User: The target is a Planctomycetaceae bacterium's (S)-ureidoglycine aminohydrolase cupin domain-containing protein: MSSVTMIHAYQYDLTDFPISPDLIIEGSPKSRIWIHAQSADKKVTHGVWDCTAGRFSWEYEWDEFAVTLEGGVTITPDDGEPITTSPGSFVYFPMGLKVIWQIDEYVKKSFTLRTPQPLEL

The starting minibinder has 77 residues: QKTAEELLEEFKEIIKDKPEETRERYLKVFDLLLKYSRQAAQLAAIKFKQDLKEIGDPNYDKFAKVLDELLPERFNN

Co-folded model of the target and the binder:
């Protein structure tokens, strides 16, 4: 039987999560992550992520749902208009989406990944 | 720049004194890092580091160094 678990977004020492140099367009964005939990079938993974100023490209290998907790980012999809997030923004990134991220200062978000196959971590 | 085989030997040295079932479990993690996509491998390495932090493993820095060297090589290709 599963048990309830909890983290607070500001209580954990997030782990460095380097952005590949080939994806960086401008600046020196430094991202960090903490993986909190997975569903029992390991198809849903969630946690907290943050990143400093910069501009980089990203392709979503899986569906991602996110809520901005602090700061914001301007996200420009290849085939759509840019959006700009702020604390409280709920964002959905469908699998296969390609975007450019522009972080002016800082962003922190929750993330939830849904993968077609179990993600063994 | 070290090869994946050289990094595997360093990894094996770090875990040599751990119980057999722990060594087998850790080696499965290393194997996943070689087989996974870029994004999946990064997540697996992160979860491994998080688990080491939670148990206070004294070799955290040695493990992190091996993983960091393995992942950039894979992503730079």
């Amino acid at each position: 039987m599963s048990s309830v678990t909890m983290i607070h977004a500001y209580q954990y020492d997030l782990t460095d999560f380097p952005i590949s140099p080939d994806l960086i367009i401008e600046g020196s964005p430094k991202s960090r992550i903490w993986i909190h939990a997975q569903s029992a079938d390991k198809k849903v993974t969630h946690g907290v992520w943050d990143c400093t100023a910069g501009r980089f490209s990203w392709e979503y290998e899986w569906d991602e749902f996110a809520v901005t907790l602090e700061g914001g980012v301007t996200i420009t999809p290849d085939d759509g208009e840019p959006i700009t997030t702020s604390p409280g923004s709920f964002v959905y990134f469908p699998m296969g989406l390609k975007v450019i991220w522009q972080i002016d200062e800082y962003v922190k978000k929750s993330f939830t990944l849904r993968t077609p196959q179990p993600l063994e971590l | 720049q070290k090869t994946a085989e050289e990094l595997l030997e360093e990894f094996k040295e770090i875990i040599k004194d751990k119980p057999e079932e722990t060594r087998e479990r850790y080696l499965k993690v290393f194997d996943l890092l070689l087989k996974y996509s870029r994004q999946a491998a990064q997540l697996a390495a992160i979860k491994f580091k998080q688990d080491l932090k939670e148990i206070g493993d004294p070799n955290y820095d040695k493990f992190a160094k091996v993983l960091d060297e393995l992942l950039p090589e894979r992503f730079n290709n």

Where does it sit?

Reply: Mainly, its third helix lies across a hydrophobic patch around target F17, I35 and W62, bordered by polar S20, D22 and E61. All structures and binding outcomes here are computed, not measured. Mutations are the binder's, and the residues they touch are the target's. Each variant is built on and compared with the incumbent, the best design so far.

User: L43 rests on F17, I35 and W62, A44 grazes E120 and L121, and K47 meets I35 and L121. Is L43V/A44I/K47R a gain-of-affinity change?

Reply: No, predicted affinity falls sharply. V43 trades F17 and I35 for L119, I44 meets L119 and L121, and R47 keeps lysine's partners. Valine may be too short to span the patch, though its effect isn't isolated.

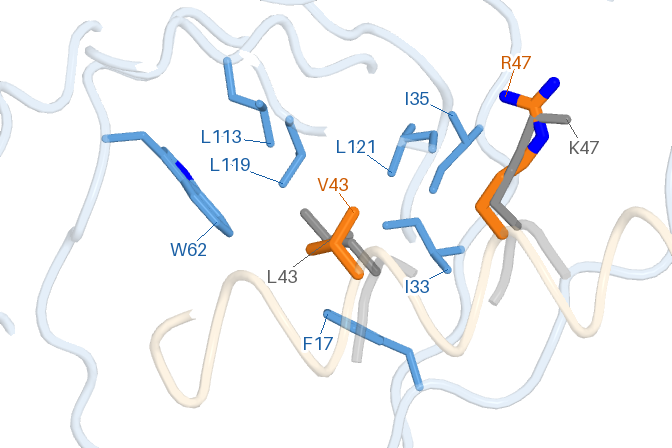
L43V and K47R, old side chains gray and new orange, with target residues including F17, I35 and W62 in blue. Dashes in these pictures mark polar contacts in a single prediction; the text goes by what most predictions agree on, which may be fewer bonds.

User: D51 and A64 have no stable target contacts. Is D51N/A64F better, worse or equivalent?

Reply: Equivalent, by prediction. Neither replacement engages the target, which probably explains it.

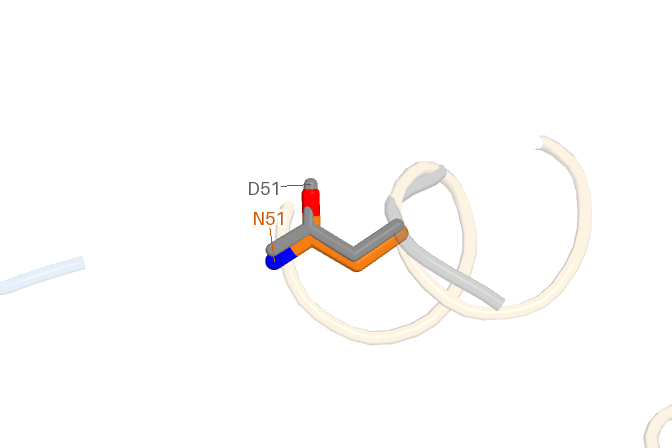
D51N, with no target residue near enough to draw.

User: K49 grazes T15, and P72 has no lasting partner. Does K49L/P72I strengthen or weaken the complex?

Reply: It does neither in the model. Neither new side chain holds a target contact, and the starting design stays.

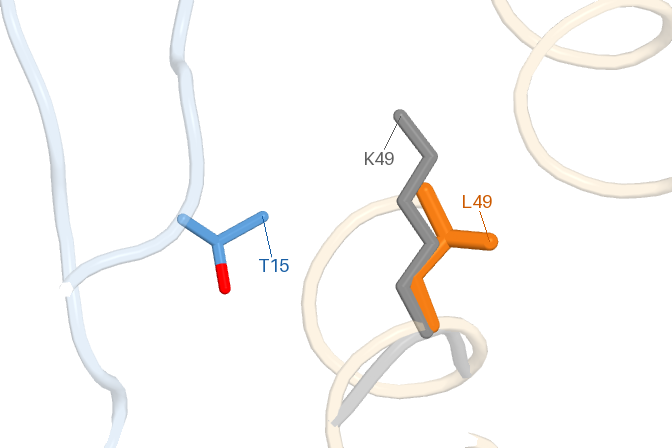
K49L beside target T15.

User: I46 touches T15, F17, I33 and I35. Is I46A/K49L/P72I a stronger binder than the incumbent?

Reply: Yes, it is predicted stronger, and all three mutations carry forward. A46 keeps only F17 and binder L43 loses I35, but binder K53 gains hydrogen bonds to the D13 and L14 backbones, and binder Q39's backbone bonds to E61. Since K49L/P72I alone is neutral, I46A likely makes the difference, perhaps by letting the helix settle closer.

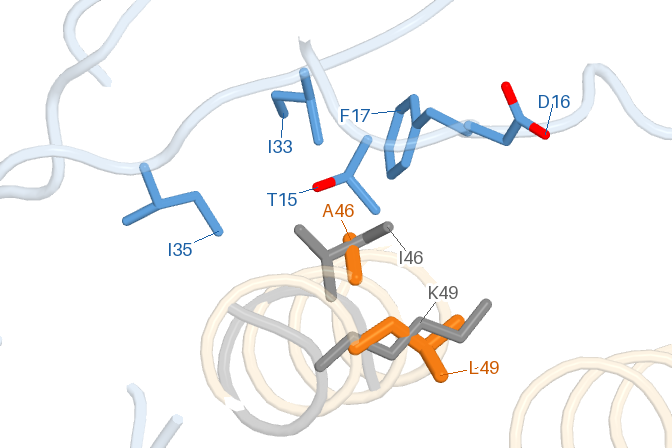
I46A and K49L near target T15, F17, I33 and I35.

User: L43 now rests on F17 and W62, and L49 brushes T15. Is L43D/L49F expected to enhance or reduce affinity?

Reply: It is expected to reduce it greatly. No reliable binding arrangement emerges, so new contacts are unknown. Burying aspartate's charge in a hydrophobic patch is a plausible cost.

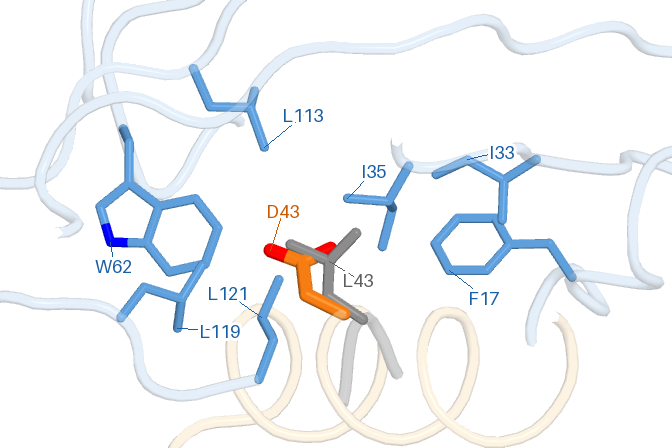
L43D, overlaid on the earlier design's pose, near target F17 and W62.

User: Q50 lies against W34 and I35 and hydrogen-bonds to I35's backbone. Does Q50D, with L43I at the patch, gain affinity?

Reply: No, predicted affinity drops steeply, and the binder's placement is uncertain. Aspartate lacks glutamine's reach and hydrogen-bond donor, while isoleucine branches closer to the backbone than leucine. Either could spoil the fit.

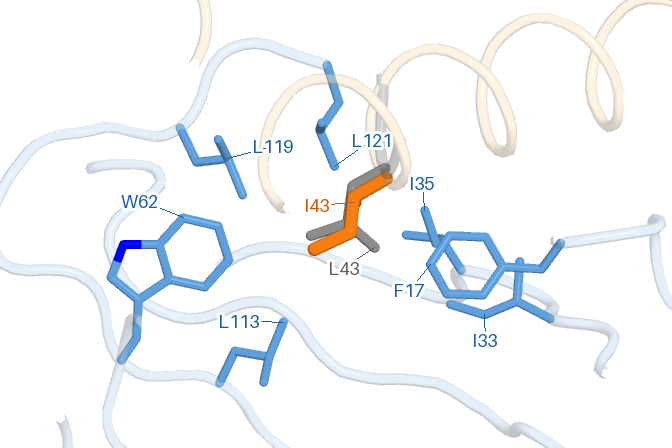
L43I, overlaid on the earlier design's pose, near target F17, I35 and W62.

User: A46 touches F17, and K47 lies along I35 and L121. How does A46S/K47Q rate?

Reply: As a far worse binder in the model. S46 only skims T15, F17 and I33, while Q47 keeps both partners. A hydroxyl may suit this greasy spot poorly, but losing lysine could also matter.

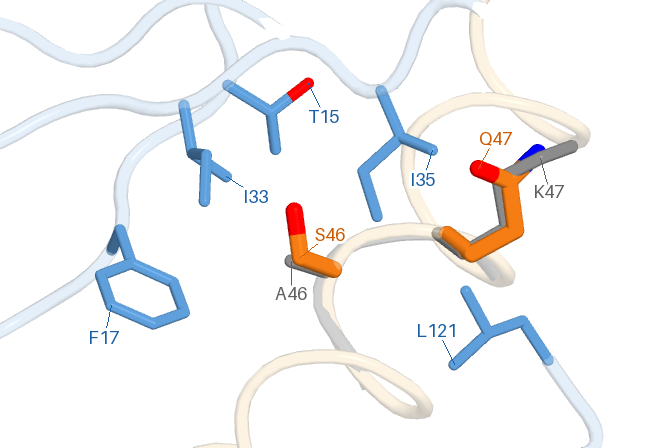
A46S and K47Q near target F17, I35 and L121.

User: A64 has no steady partner, and N76 hydrogen-bonds to S20. Does A64F/N76V strengthen or weaken the complex?

Reply: It strengthens the modelled complex and becomes the incumbent. F64 lies against D16 and P18, and V76 against D22, so the fourth helix may add useful packing. Credit is unresolved: alongside D51N on the starting design, F64 makes no such contacts.

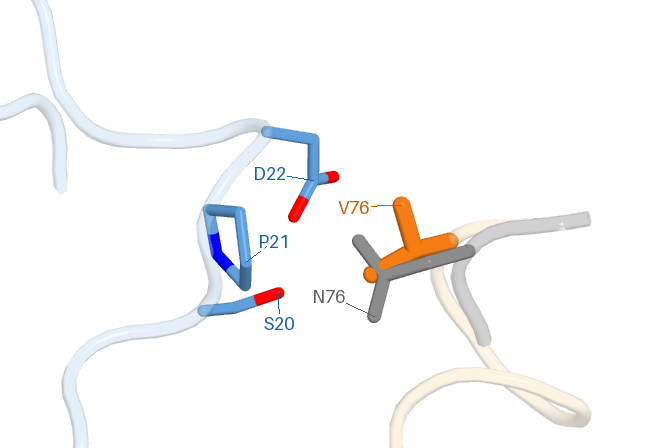
N76V near target S20, P21 and D22.

User: Here L43 touches W62, and F75 grazes D22. Is L43N/F75D stronger than the incumbent?

Reply: No, it is predicted far weaker. N43 touches L119 instead, D75 hydrogen-bonds to S20, and binder K53 loses its bond to D13's backbone. The new bond may not repay making two hydrophobic side chains polar.

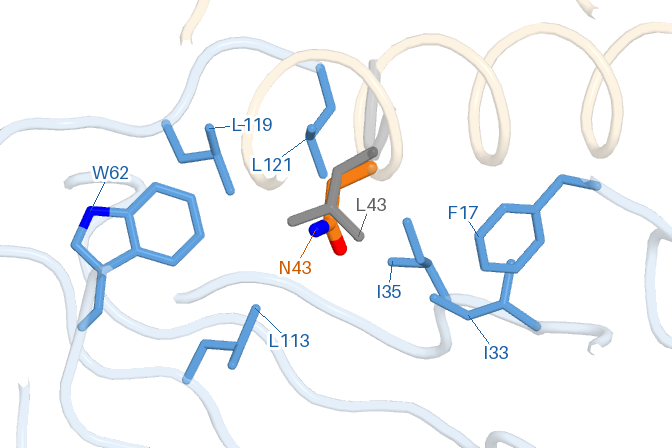
L43N near target W62 and L119.

User: L32 brushes E120, and A46 sits on F17. Should L32F/A46L enhance or reduce affinity?

Reply: A large reduction is expected. F32 presses on E120 and L46 reaches F17 and I33, but binder A40 leaves W62. Added bulk may prop the helix away, consistent with alanine outdoing isoleucine at 46.

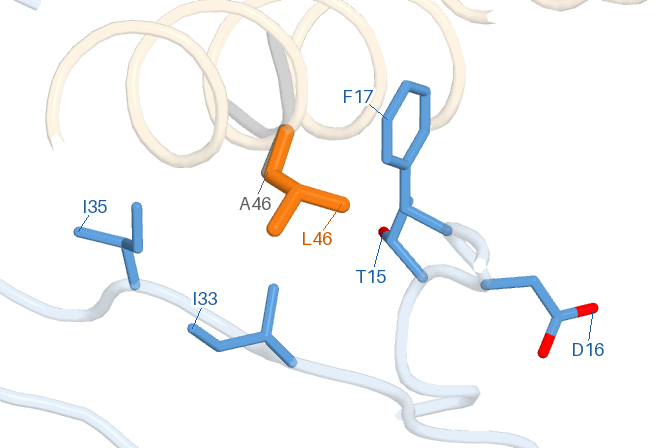
A46L near target F17 and I33.

User: Q39 touches W58, E61 and W62, hydrogen-bonding with E61. F64 covers D16 and P18, and V76 meets D22. Does Q39N/F64V/V76H gain affinity?

Reply: No, computed affinity falls. N39 loses W58 and bonds to E59's backbone instead of E61, V64 disengages, and H76 shifts to S20 and P21. Shorter side chains at 39 and 64 plausibly sacrifice packing.

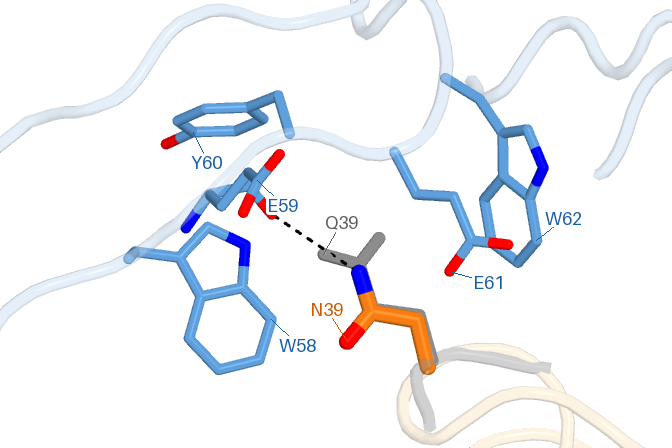
Q39N near target W58, E59, E61 and W62.

User: R38 hydrogen-bonds to S20 and forms a salt bridge with D22, while A40 sits against W62. Is R38F/A40N better, worse or equivalent?

Reply: Far worse, by prediction. F38 merely rests on S20, and N40 meets L119 instead of W62. Lost charge pairing and crowding at 40 may both contribute.

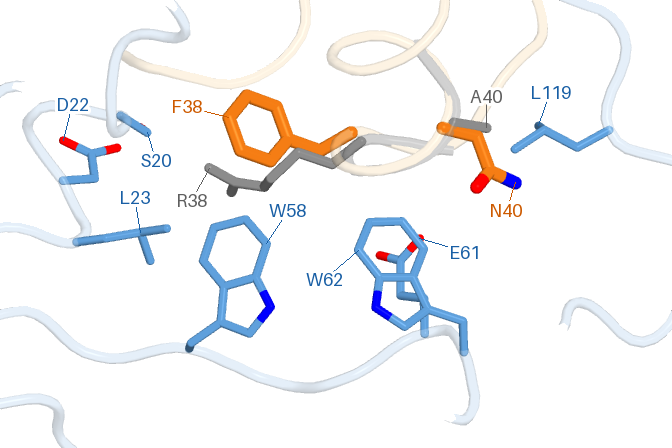
R38F and A40N near target S20, D22, W62 and L119.

User: R38 holds S20 and D22, Q39 bonds with E61, and Q50 with I35. Does R38Q/Q39M/Q50S strengthen or weaken the complex?

Reply: It greatly weakens the predicted complex. Q38 hardly reaches S20, M39 nestles among F17, W58 and W62, and S50 bonds to T15 instead of I35. Methionine's packing apparently cannot offset losing several polar anchors.

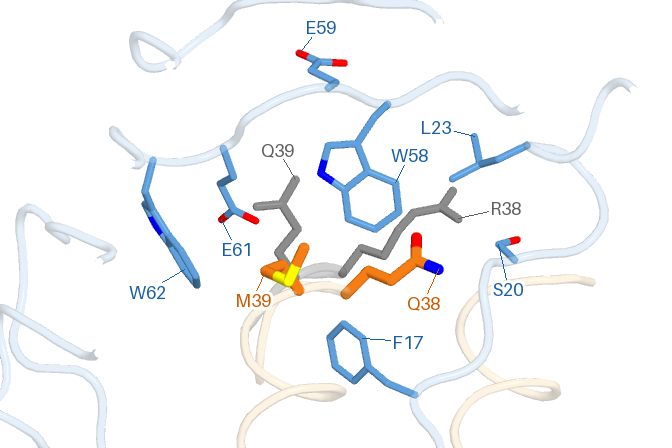
Q39M and R38Q near target F17, S20, W58 and W62.

User: A40 meets W62, A44 grazes L121, and binder Y60 brushes T15 and D16. Is A40K/A44F/Y60R stronger than the incumbent?

Reply: No, much weaker in the model. K40 moves to L119, F44 covers E120 and L121, and R60 only skims T15. Binder Q39 loses its bond to E61's backbone, suggesting that larger side chains displace the helix.

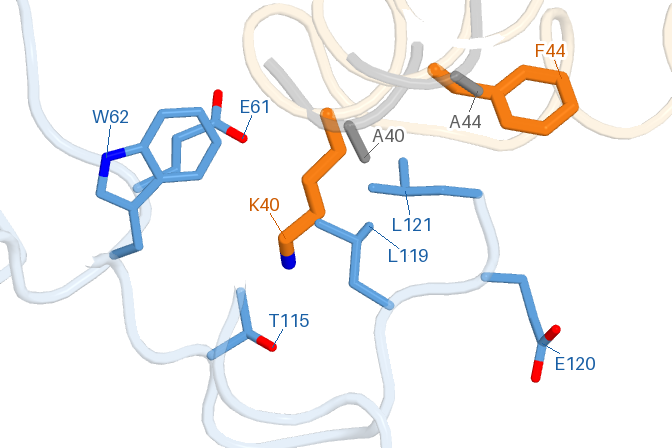
A40K and A44F near target W62, L119, E120 and L121.

User: With A40 on W62 and Q50 on W34 and I35, should A40L/Q50V enhance or reduce affinity?

Reply: It is expected to reduce it severely. L40 swaps W62 for T115 and bonds to E61 through its backbone, while V50 keeps only W34. Valine's side chain cannot hydrogen-bond, and leucine may be too large at 40.

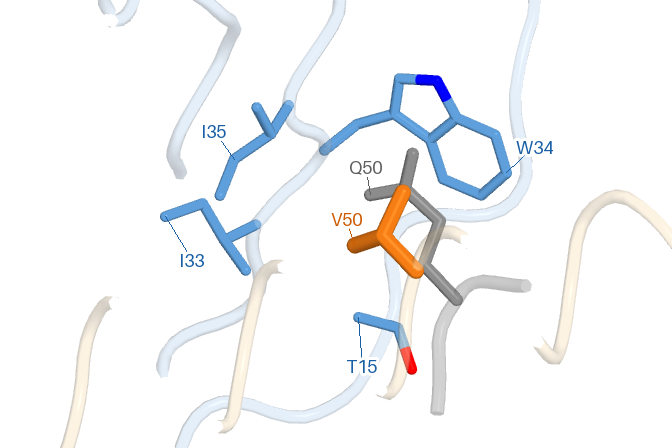
Q50V near target W34 and I35.

User: Y36 rests on L119 and bonds to E120's backbone, F64 covers D16 and P18, and D68 grazes P18. Is Y36K/F64V/D68E a gain in affinity?

Reply: No, predicted affinity declines. K36 keeps the bond but loses L119, V64 keeps only D16, and E68 leans on P18. Removing the aromatic rings probably costs packing at the site's edges.

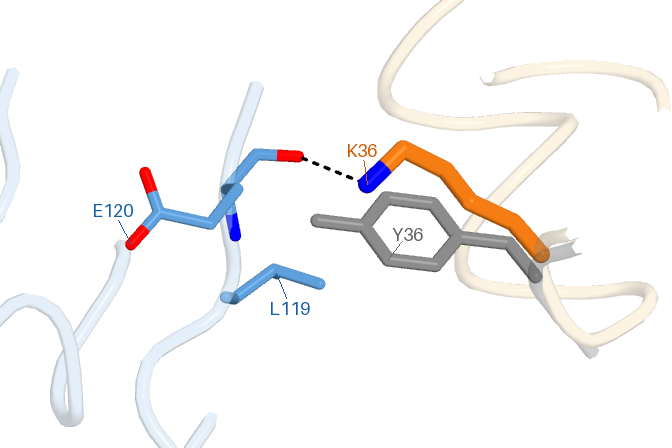
Y36K near target L119 and E120.

User: L52 and I55 lack steady target contacts, and D68 brushes P18. How does L52A/I55T/D68N rate?

Reply: Equivalent in predicted binding, so the incumbent stays. N68 settles on P18 and binder I72 on P21, but these peripheral contacts seem to add little.

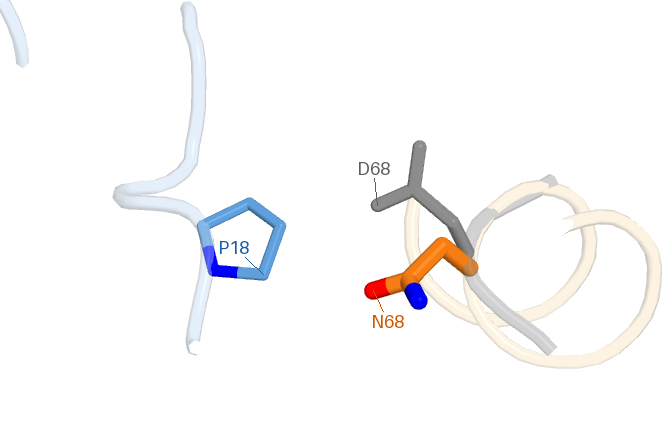
D68N beside target P18.

User: L43 touches W62, and Q50 holds W34 and I35. Does L43R/Q50H strengthen or weaken the complex?

Reply: It weakens the modelled complex greatly. R43 reaches F17, I35, W62 and L113, H50 bonds to T15 instead of I35, and binder K53 loses its bonds to the target backbone. Wider contact may not compensate for burying a charge and losing those bonds.

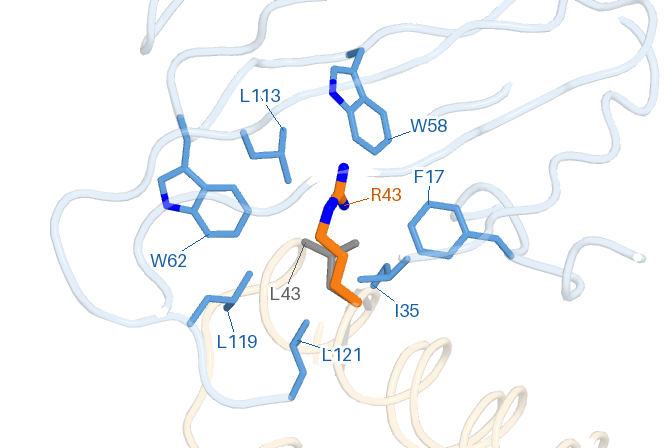
L43R near target F17, I35, W62 and L113.

User: Which design is best overall?

Reply: The one carrying I46A, K49L, A64F, P72I and N76V, predicted to bind far better than the start: QKTAEELLEEFKEIIKDKPEETRERYLKVFDLLLKYSRQAAQLAAAKFLQDLKEIGDPNYDKFFKVLDELLIERFVN

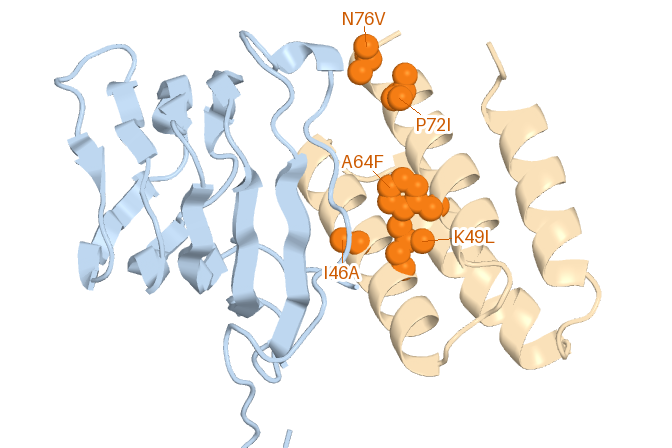
The final complex, target pale blue and binder pale orange, with side chains changed from the start as orange spheres.

User: What does this target want from a binder?

Reply: The predictions favor a close-fitting helix, with small alanines at binder positions 40 and 46 against target W62 and F17, leucine at 43, and K47 along target I35 and L121. Around that core they favor long polar side chains: R38 pairing with target D22, and Q39, Q50 and K53 bonding to the target backbone. Aromatic Y36 and F64 appear useful at the edges, where V76 also touches the target.

They disfavor bulk at 40 and 46, charged, polar or beta-branched residues at 43, and removal of the polar anchors. Because these mutations come in combinations, each single-position preference remains an inference.